The surface this nanobody covers is a patch of beta strands and neighboring loops on a cupin domain-containing protein from Actinomycetes, where nonpolar side chains lie among charged ones. Every structure and binding effect described here comes from computation, so however believable it looks, none has been measured.

The target sequence is: MPEDNKDGVVMDRCVNAHEVELNPLPLLEHDILAGRPMAAAKILGECGGTEVGVWTLTTGAVRDVEADEVFVVLAGDATVRFQTGESIELAPGAVVRLHEGERTEWEVRSALRKVYVAVG

The starting nanobody is: QVQLQESGGGLEQPGGSLRLSCATSGVTSNIYHVGWYRQAPGKQRELVATFRVFDRIEYADFVEGRFTISRDNAKNTVYLQMNGLRPEDTAVYYCHAKALVFGNTGGKDYWGQGTQVTVSS

Here is the predicted structure of the unmutated complex.
Amino acid sequence: MPEDNKDGVVMDRCVNAHEVELNPLPLLEHDILAGRPMAAAKILGECGGTEVGVWTLTTGAVRDVEADEVFVVLAGDATVRFQTGESIELAPGAVVRLHEGERTEWEVRSALRKVYVAVG
Amino acid sequence: QVQLQESGGGLEQPGGSLRLSCATSGVTSNIYHVGWYRQAPGKQRELVATFRVFDRIEYADFVEGRFTISRDNAKNTVYLQMNGLRPEDTAVYYCHAKALVFGNTGGKDYWGQGTQVTVSS
């Protein structure tokens, strides 16, 4: 049975990643390629030297430099393009591996929400 | 941005005590690790004590129960109470925070300027 602890600092055994409230992540203007995207995220926990979190990006386009991570798309519609010329179409259920230092561009057509596991 | 300002360092005798403070400011809601590291001349910076996710506390082995980390969230301040000081505790003590920022999946590290602790031999 999950541990239920409102407002406590104890890690919840189970959270609904679709519903967790996220904190805004300020975007720098030079990272915005199109539109007025807004980002937000929250750490959900740590496991084995990794950090688990939820991340969102609203409609627009941004550039980014990636960390070593895996993510699963929960919601949204987007394309991520890599400096190598590769691109990936993102939709709910997509599982994607990103490597430290990859330079990417994200084109978000419908607000993207993902769960990620990253090396901390 | 997260900004960290340490205070409370100084000169002490062996067995003495000091209390370090770290004021945090800026976008502090995204901080998920906050604590203390130290660096002696010619040595690598090393963990002393830190709050991790869900306020779990981690202490380095060399602390041996002599130091206690605490925090006052209303004041955005983290403390290190250092008791039983030894000459080998001489170092610059740095406040450290890790926070989520865009473009840094896995968080970004922020460091204060440091405060000198010197324990006479």
């Amino acid at each position: 049975m999950p541990e239920d602890n409102k407002d406590g600092v104890v890690m919840d055994r189970c959270v609904n990643a679709h519903e967790v409230e996220l904190n805004p992540l300020p975007l720098l203007e030079h990272d915005i390629l199109a539109g007025r995207p807004m980002a937000a995220a929250k750490i959900l926990g740590e496991c084995g030297g990794t950090e688990v979190g939820v991340w969102t990006l609203t409609t627009g386009a941004v550039r980014d430099v990636e960390a070593d991570e895996v993510f699963v798309v929960l919601a949204g519609d987007a394309t991520v393009r890599f400096q190598t010329g590769e691109s990936i179409e993102l939709a709910p259920g997509a599982v994607v591996r990103l490597h430290e230092g990859e330079r990417t561009e994200w084109e978000v057509r419908s607000a993207l929400r993902k769960v990620y596991v990253a090396v901390g | 941005q997260v900004q960290l300002q340490e205070s409370g360092g100084g000169l002490e005798q062996p067995g003495g005590s000091l209390r370090l403070s770290c004021a945090t400011s800026g976008v502090t809601s995204n901080i998920y690790h906050v604590g203390w590291y130290r660096q002696a001349p010619g040595k690598q910076r090393e963990l002393v004590a830190t709050f991790r996710v869900f306020d779990r506390i981690e202490y380095a082995d060399f602390v041996e129960g002599r130091f206690t980390i605490s925090r006052d969230n209303a004041k955005n301040t983290v403390y290190l109470q250092m008791n039983g000081l030894r000459p080998e505790d001489t170092a610059v003590y740095y406040c450290h925070a890790k926070a989520l920022v865009f473009g840094n999946t896995g968080g970004k590290d922020y460091w204060g300027q440091g405060t000198q602790v010197t324990v006479s031999s």

Residues are numbered sequentially along each chain, without an antibody numbering scheme. Mutations are always in the binder, and the residues they touch belong to the target.

What happens when Tyr32Arg and Phe54Asn are made together? In CDR1, Tyr32 rests against the target's Ile43 and Glu51 and hydrogen bonds to the latter, while Phe54 in CDR2 covers Val10, Met11 and Leu44. Predicted affinity is lower than for the starting design. Arg32 forms a salt bridge with Glu51, but the binder's Lys98 loses its own, and Asn54 only grazes the target. One bridge may simply replace another, though the two mutations cannot be judged separately.

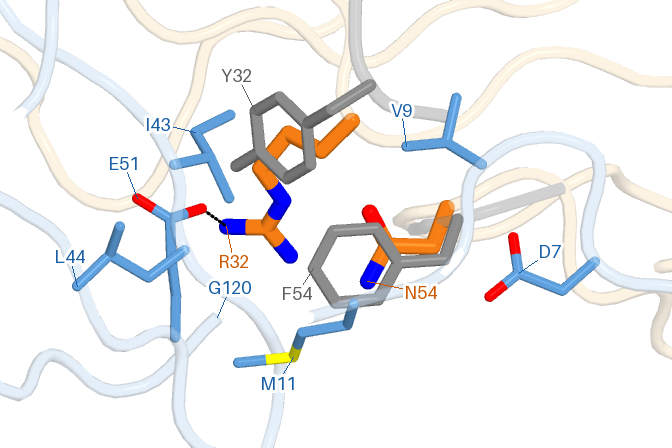
Phe54Asn and Tyr32Arg are shown near the target's Met11, Ile43, Leu44 and Glu51, with old side chains gray, new ones orange and target residues blue. Only one of the repeated predictions is pictured each time, with dashes for its possible hydrogen bonds; the discussion ignores those that don't recur across predictions.

How does Arg52Tyr fare? This CDR2 arginine makes a salt bridge with the target's Glu46. The mutation is computed to be unfavorable. Tyrosine hardly reaches Glu46, and losing the charge pair is a plausible cost in this version of the binder.

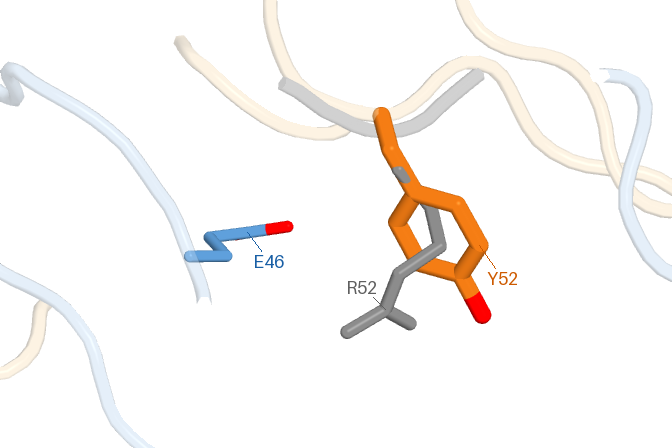
Arg52Tyr is shown beside the target's Glu46.

What about Asp55Tyr with Phe102Tyr? The binder's Asp55, in CDR2, has no stable partner, whereas Phe102 in CDR3 nestles among the target's Leu27, Ala39, Trp55, Val62 and Asp64. Predicted affinity is about the same, so the starting design stays. Tyr55 reaches Asp4 and Asn5, hydrogen bonding to the Asn5 backbone, and Tyr102 trades the old site for Leu28. A gain and a loss might cancel, or both mutations might be neutral.

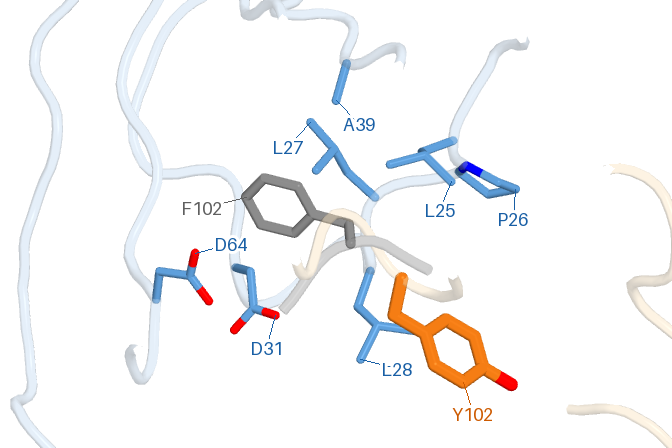
Phe102Tyr is shown with the target's Leu27, Leu28, Ala39 and Asp64.

Does Arg56Lys make a difference? Arg56, in CDR2, has no lasting contact with the target. The mutation is computed to be roughly neutral. Lysine finds no partner either and keeps the positive charge, so there is probably little for the interface to register.

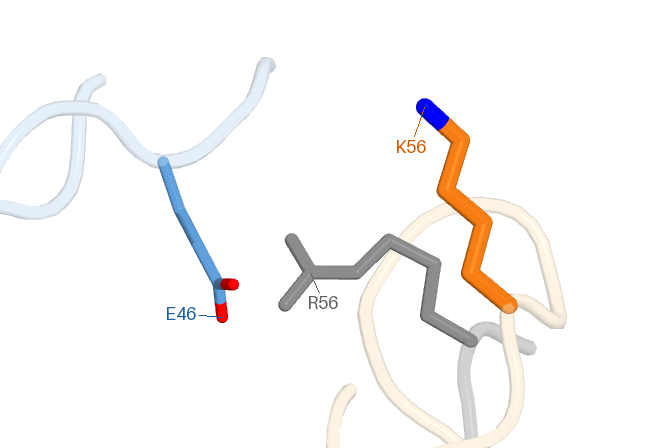
Arg56Lys is shown with the target's Glu46.

What does Phe102Leu do? It replaces the ring lying among the target's Leu27, Ala39, Trp55, Val62 and Asp64 with a smaller, branched side chain. Predicted affinity is far lower. The mutant cannot be placed reliably on the target, which suggests that being nonpolar is not enough here and that the ring's size or flatness matters.

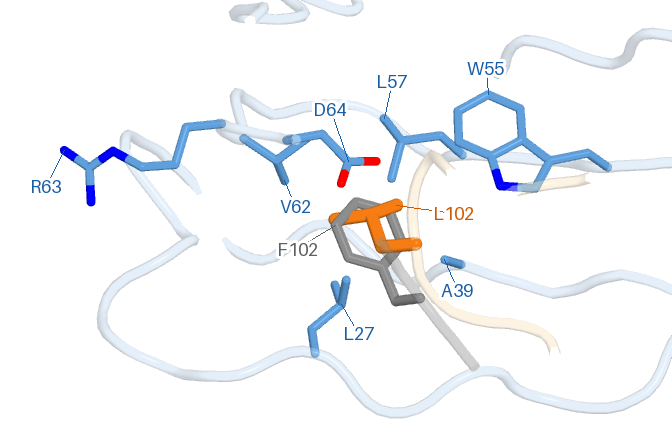
Phe102Leu is shown among the target's Leu27, Ala39, Trp55, Val62 and Asp64.

And Asp55Pro? The binder's aspartate holds on to nothing in the target, and proline would restrict the backbone of CDR2. There is little change in predicted affinity. Pro55 has no steady partner either. Elsewhere the binder gains touches on Gly45 and Ala67 and loses some on Val10, Leu44 and Glu69, apparently with no net effect.

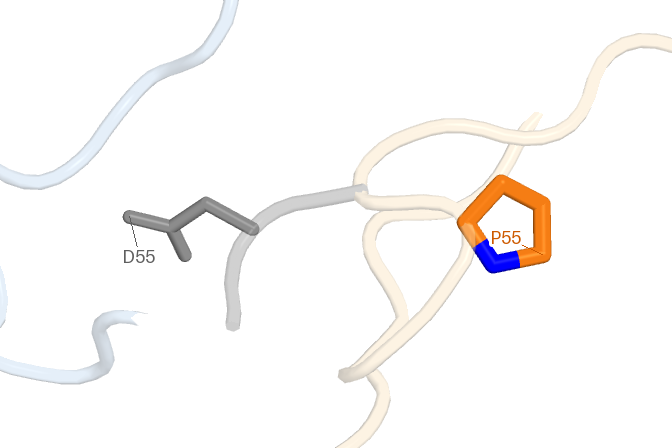
Asp55Pro is shown with the old binder laid onto the new pose, and no target residue is close enough to be drawn.

What follows from Phe54Gly? It removes the side chain that covers the target's Val10, Met11 and Leu44. Predicted affinity is higher, and this mutant becomes the best design so far. Gly54 makes no stable contact, so the contacts do not explain the gain. Perhaps glycine lets CDR2 adopt a more comfortable backbone shape.

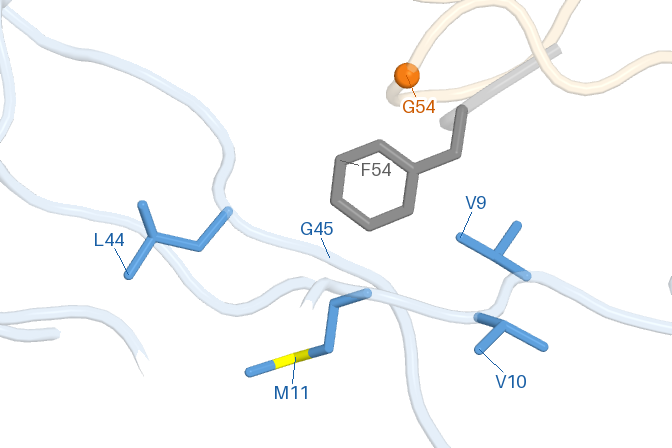
Phe54Gly is shown near the target's Val10, Met11, Leu44 and Gly45.

With Gly54 in place, what do Tyr32Phe and Thr105Asp bring? Tyr32 lies against the target's Ile43 and Glu51, hydrogen bonding to the glutamate, and Thr105 in CDR3 now just brushes Ala67. The pair is computed to be favorable, and both are carried forward in the best design so far. Phe32 keeps the packing without the hydrogen bond. Asp105 forms a salt bridge with Lys114, lies against Tyr116 and Glu69, and hydrogen bonds to Tyr116 through the backbone. The binder's Lys98 moves from Glu51 to Gly120. The new bridge may outweigh the repulsion between Asp105 and Glu69, but neither mutation can be credited alone.

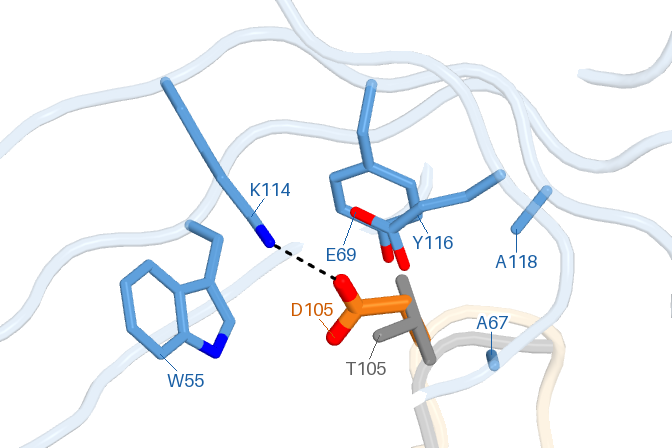
Thr105Asp is shown with the target's Ala67, Glu69, Lys114 and Tyr116.

How do Lys98His and Val101Phe act together? Both are in CDR3, where Lys98 leans on the target's Gly120 and Val101 skims Leu25. Predicted affinity falls far below that of the best design so far. No dependable model of the complex emerges. Losing the long, charged lysine or crowding the loop with another ring could each be responsible.

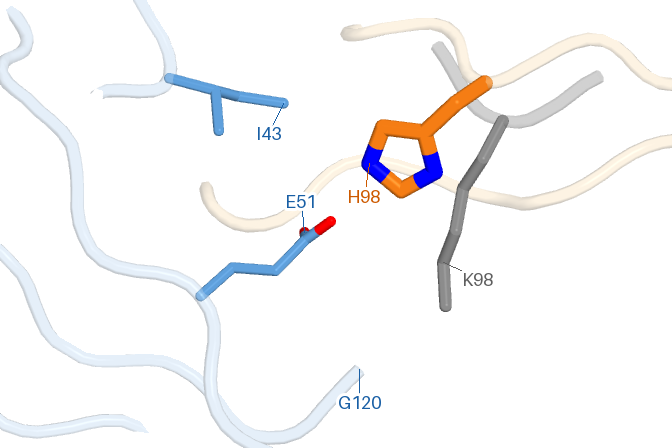
Lys98His is shown near the target's Ile43, Glu51 and Gly120.

What is the effect of Arg52Phe? Arg52 still forms its salt bridge with the target's Glu46. Predicted affinity is essentially unchanged, and arginine stays. Phenylalanine makes only glancing contact with Glu46, as tyrosine did in the starting design. The contacts do not explain the different outcomes, but the bridge seems dispensable in the current binder.

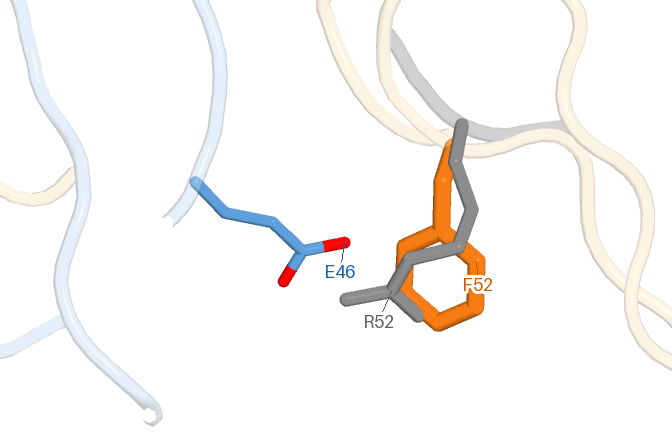
Arg52Phe is shown beside the target's Glu46.

What if Arg52Pro is paired with Gly103Ser? Arg52 bridges to the target's Glu46, and Gly103 in CDR3 lightly touches Asp64 and Val65. This combination is computed to be strongly unfavorable. Pro52 scarcely meets Glu46, Ser103 adds a faint touch on Ala67, and the binder's Lys98 leaves Gly120. Since phenylalanine gave up the same bridge at no evident cost, backbone strain from adding proline or removing glycine is a likelier cause.

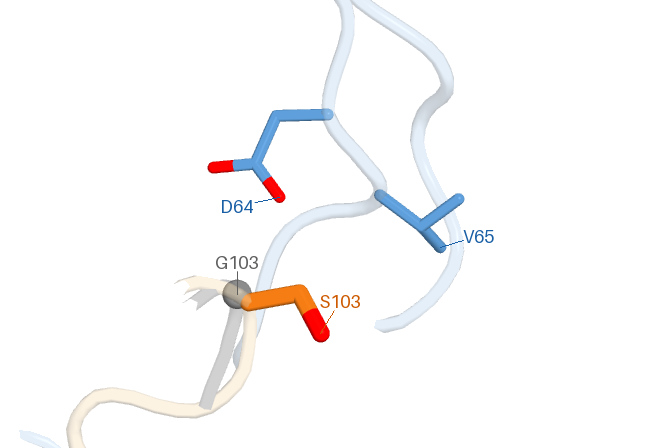
Gly103Ser is shown next to the target's Asp64 and Val65.

How does the site respond to Phe102Lys? In the best design so far, the ring sits against the target's Leu27, Ala39, Val62 and Asp64. The mutant's predicted affinity is much lower. Lys102 forms salt bridges with Asp31 and Asp64 but gives up the nonpolar contacts. Charge pairs exposed to water are often weak, and these apparently cannot replace the ring's packing.

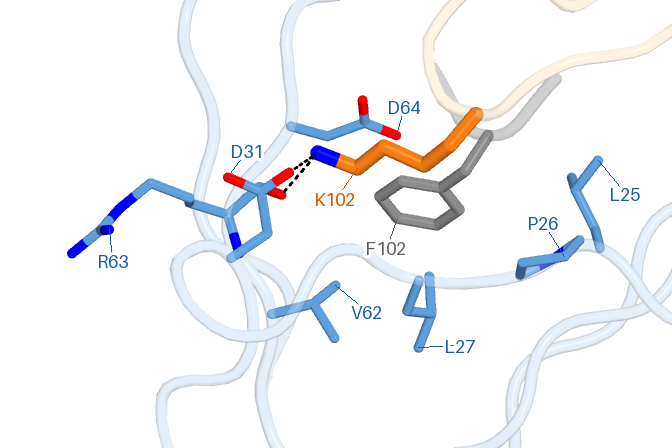
Phe102Lys is shown with the target's Leu27, Asp31, Val62 and Asp64.

What comes of Val101Leu with Phe102Glu? Val101 is at the fringe of the target's Leu25, and Phe102 occupies its site by Leu27, Ala39, Val62 and Asp64. Together they are computed to be very unfavorable. The binder's position on the target becomes uncertain. An acid in a largely nonpolar site beside Asp64 is the likely cause, in line with the leucine and lysine mutants, although Leu101 may contribute.

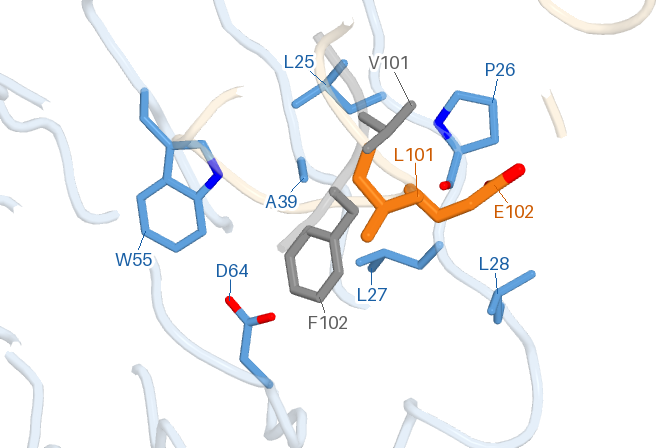
Phe102Glu and Val101Leu are shown near the target's Leu25, Leu27, Ala39 and Asp64.

Where does Lys98Thr lead? The lysine reaches across to the target's Gly120. With threonine, predicted affinity is lower. The shorter side chain keeps no steady contact, although the binder's Arg52 settles more closely on Glu46. Lysine's reach, or its positive charge near the acidic Glu51, probably helps.

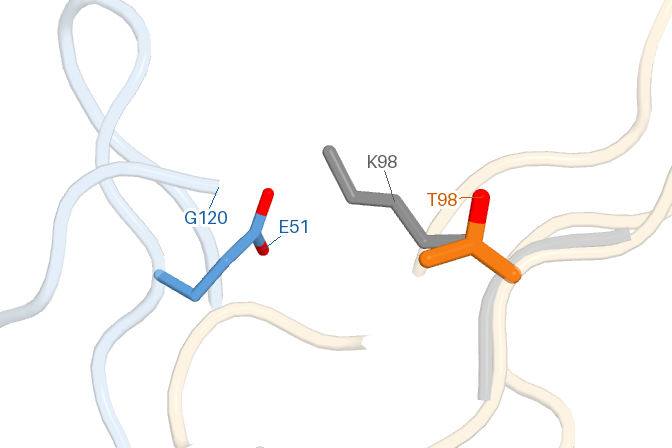
Lys98Thr is shown with the target's Glu51 and Gly120.

What about Gly54Asn together with Asp105Tyr? Gly54 has no stable contact, while Asp105 pairs with the target's Lys114 and lies against Glu69 and Tyr116. The mutant is computed to be unfavorable. Asn54 grazes Met11 and Leu44. Tyr105 lies against the target's Leu25, Trp55 and Tyr116 and hydrogen bonds to Trp55 and Asp64, but the Lys114 bridge is gone. Either that loss or the loss of glycine's flexibility could outweigh the new contacts.

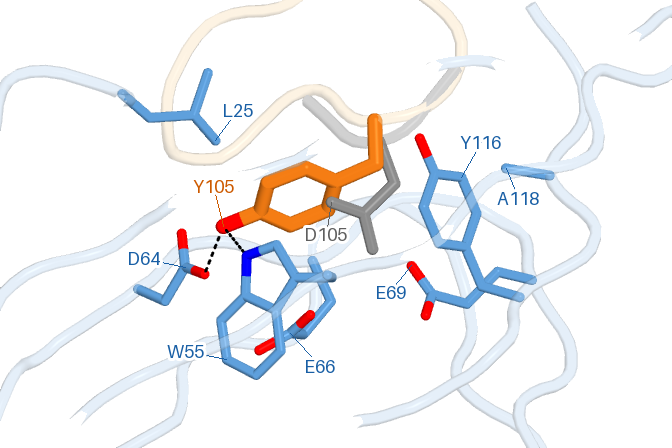
Asp105Tyr is shown among the target's Leu25, Trp55, Asp64, Glu69 and Tyr116.

What does Phe32Leu change? The CDR1 ring spans the target's Ile43 and Glu51. Predicted affinity is far lower. Leucine still touches Ile43 but no longer Glu51, so a broad aromatic face probably fits this stretch better than a short, branched side chain.

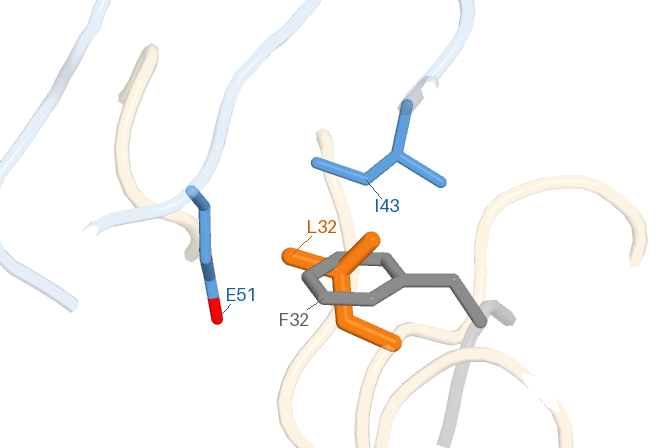
Phe32Leu is shown with the target's Ile43 and Glu51.

How does Asp105Trp fare? The aspartate sits by the target's Glu69 and Tyr116 and bridges to Lys114. The swap is computed to be strongly unfavorable. Trp105 presses against the target's Leu25, Trp55 and Tyr116 and hydrogen bonds to Asp64, but the salt bridge disappears and the binder's Lys98 slips off Gly120. As the tyrosine mutant also hinted, a small acid seems to suit this spot better than a bulky ring.

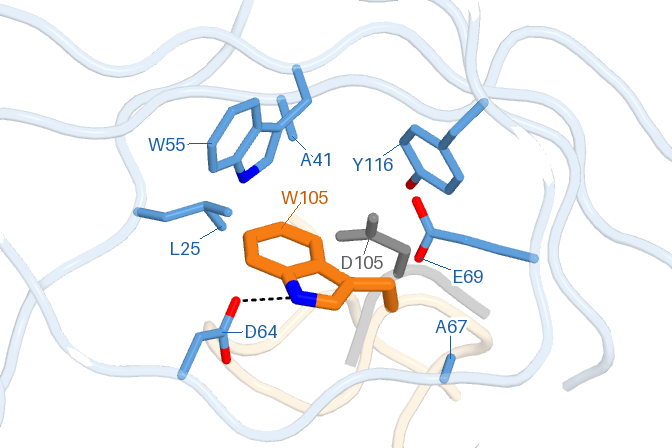
Asp105Trp is shown among the target's Leu25, Trp55, Asp64, Glu69 and Tyr116.

Does Asp55Ser matter? The binder's Asp55 now makes a faint contact with the target's Asp7. Predicted affinity is about level, and the mutation is not kept. Ser55 rests on Asn5, near the start of the target chain. This position probably lies too far toward the rim of the interface to count for much.

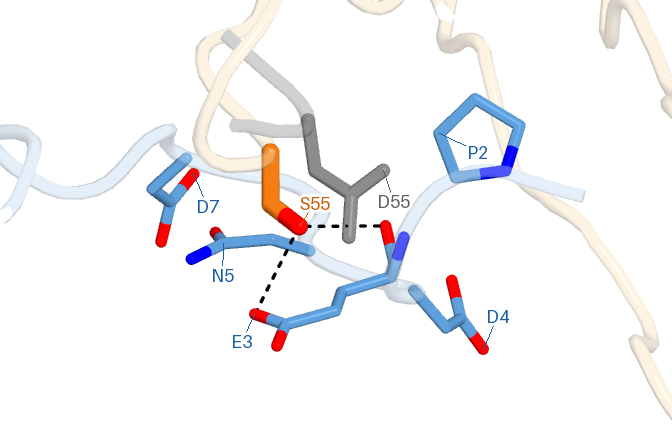
Asp55Ser is shown near the target's Asp4, Asn5 and Asp7.

The best design overall carries Tyr32Phe, Phe54Gly and Thr105Asp. Its predicted affinity is far higher than that of the starting nanobody, and its modelled interface is held with moderate confidence.

Its sequence is: QVQLQESGGGLEQPGGSLRLSCATSGVTSNIFHVGWYRQAPGKQRELVATFRVGDRIEYADFVEGRFTISRDNAKNTVYLQMNGLRPEDTAVYYCHAKALVFGNDGGKDYWGQGTQVTVSS

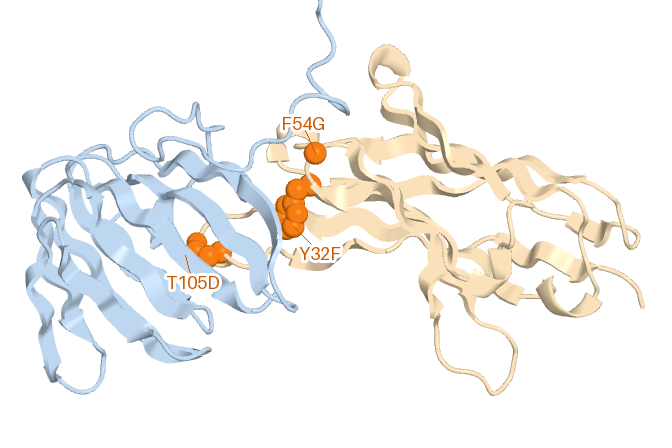
The whole final complex is shown with the target pale blue, the binder pale orange and the side chains that differ from the start as orange spheres.

For this target, the predictions favor aromatic rings at binder positions 32 and 102. Phe32 covers the target's Ile43 and Glu51, and Phe102 fits among Leu27, Ala39, Val62 and Asp64. They also favor a small acid at 105 facing the target's Lys114, lysine at 98 and glycine at 54. The binder's Leu100, lying on Ala41, Lys42 and Ile43, and its Asn30 and His33, hydrogen bonded to the Pro24 backbone and Glu46 respectively, support the modelled interface but remain untested. Binder position 55 appears permissive, and 56 accepts lysine. Arg52 pairs with the target's Glu46, though phenylalanine does about as well there in the one later design where it is tried.

The predictions argue against leucine in place of either ring, a charge at 102, a bulky aromatic at 105 and threonine at 98. Proline at 52 with serine at 103, and histidine at 98 with phenylalanine at 101, are disfavored as pairs. A new contact is not in itself a reason to keep a mutation, since added salt bridges or packing can accompany lower predicted affinity, and removing a side chain can raise it.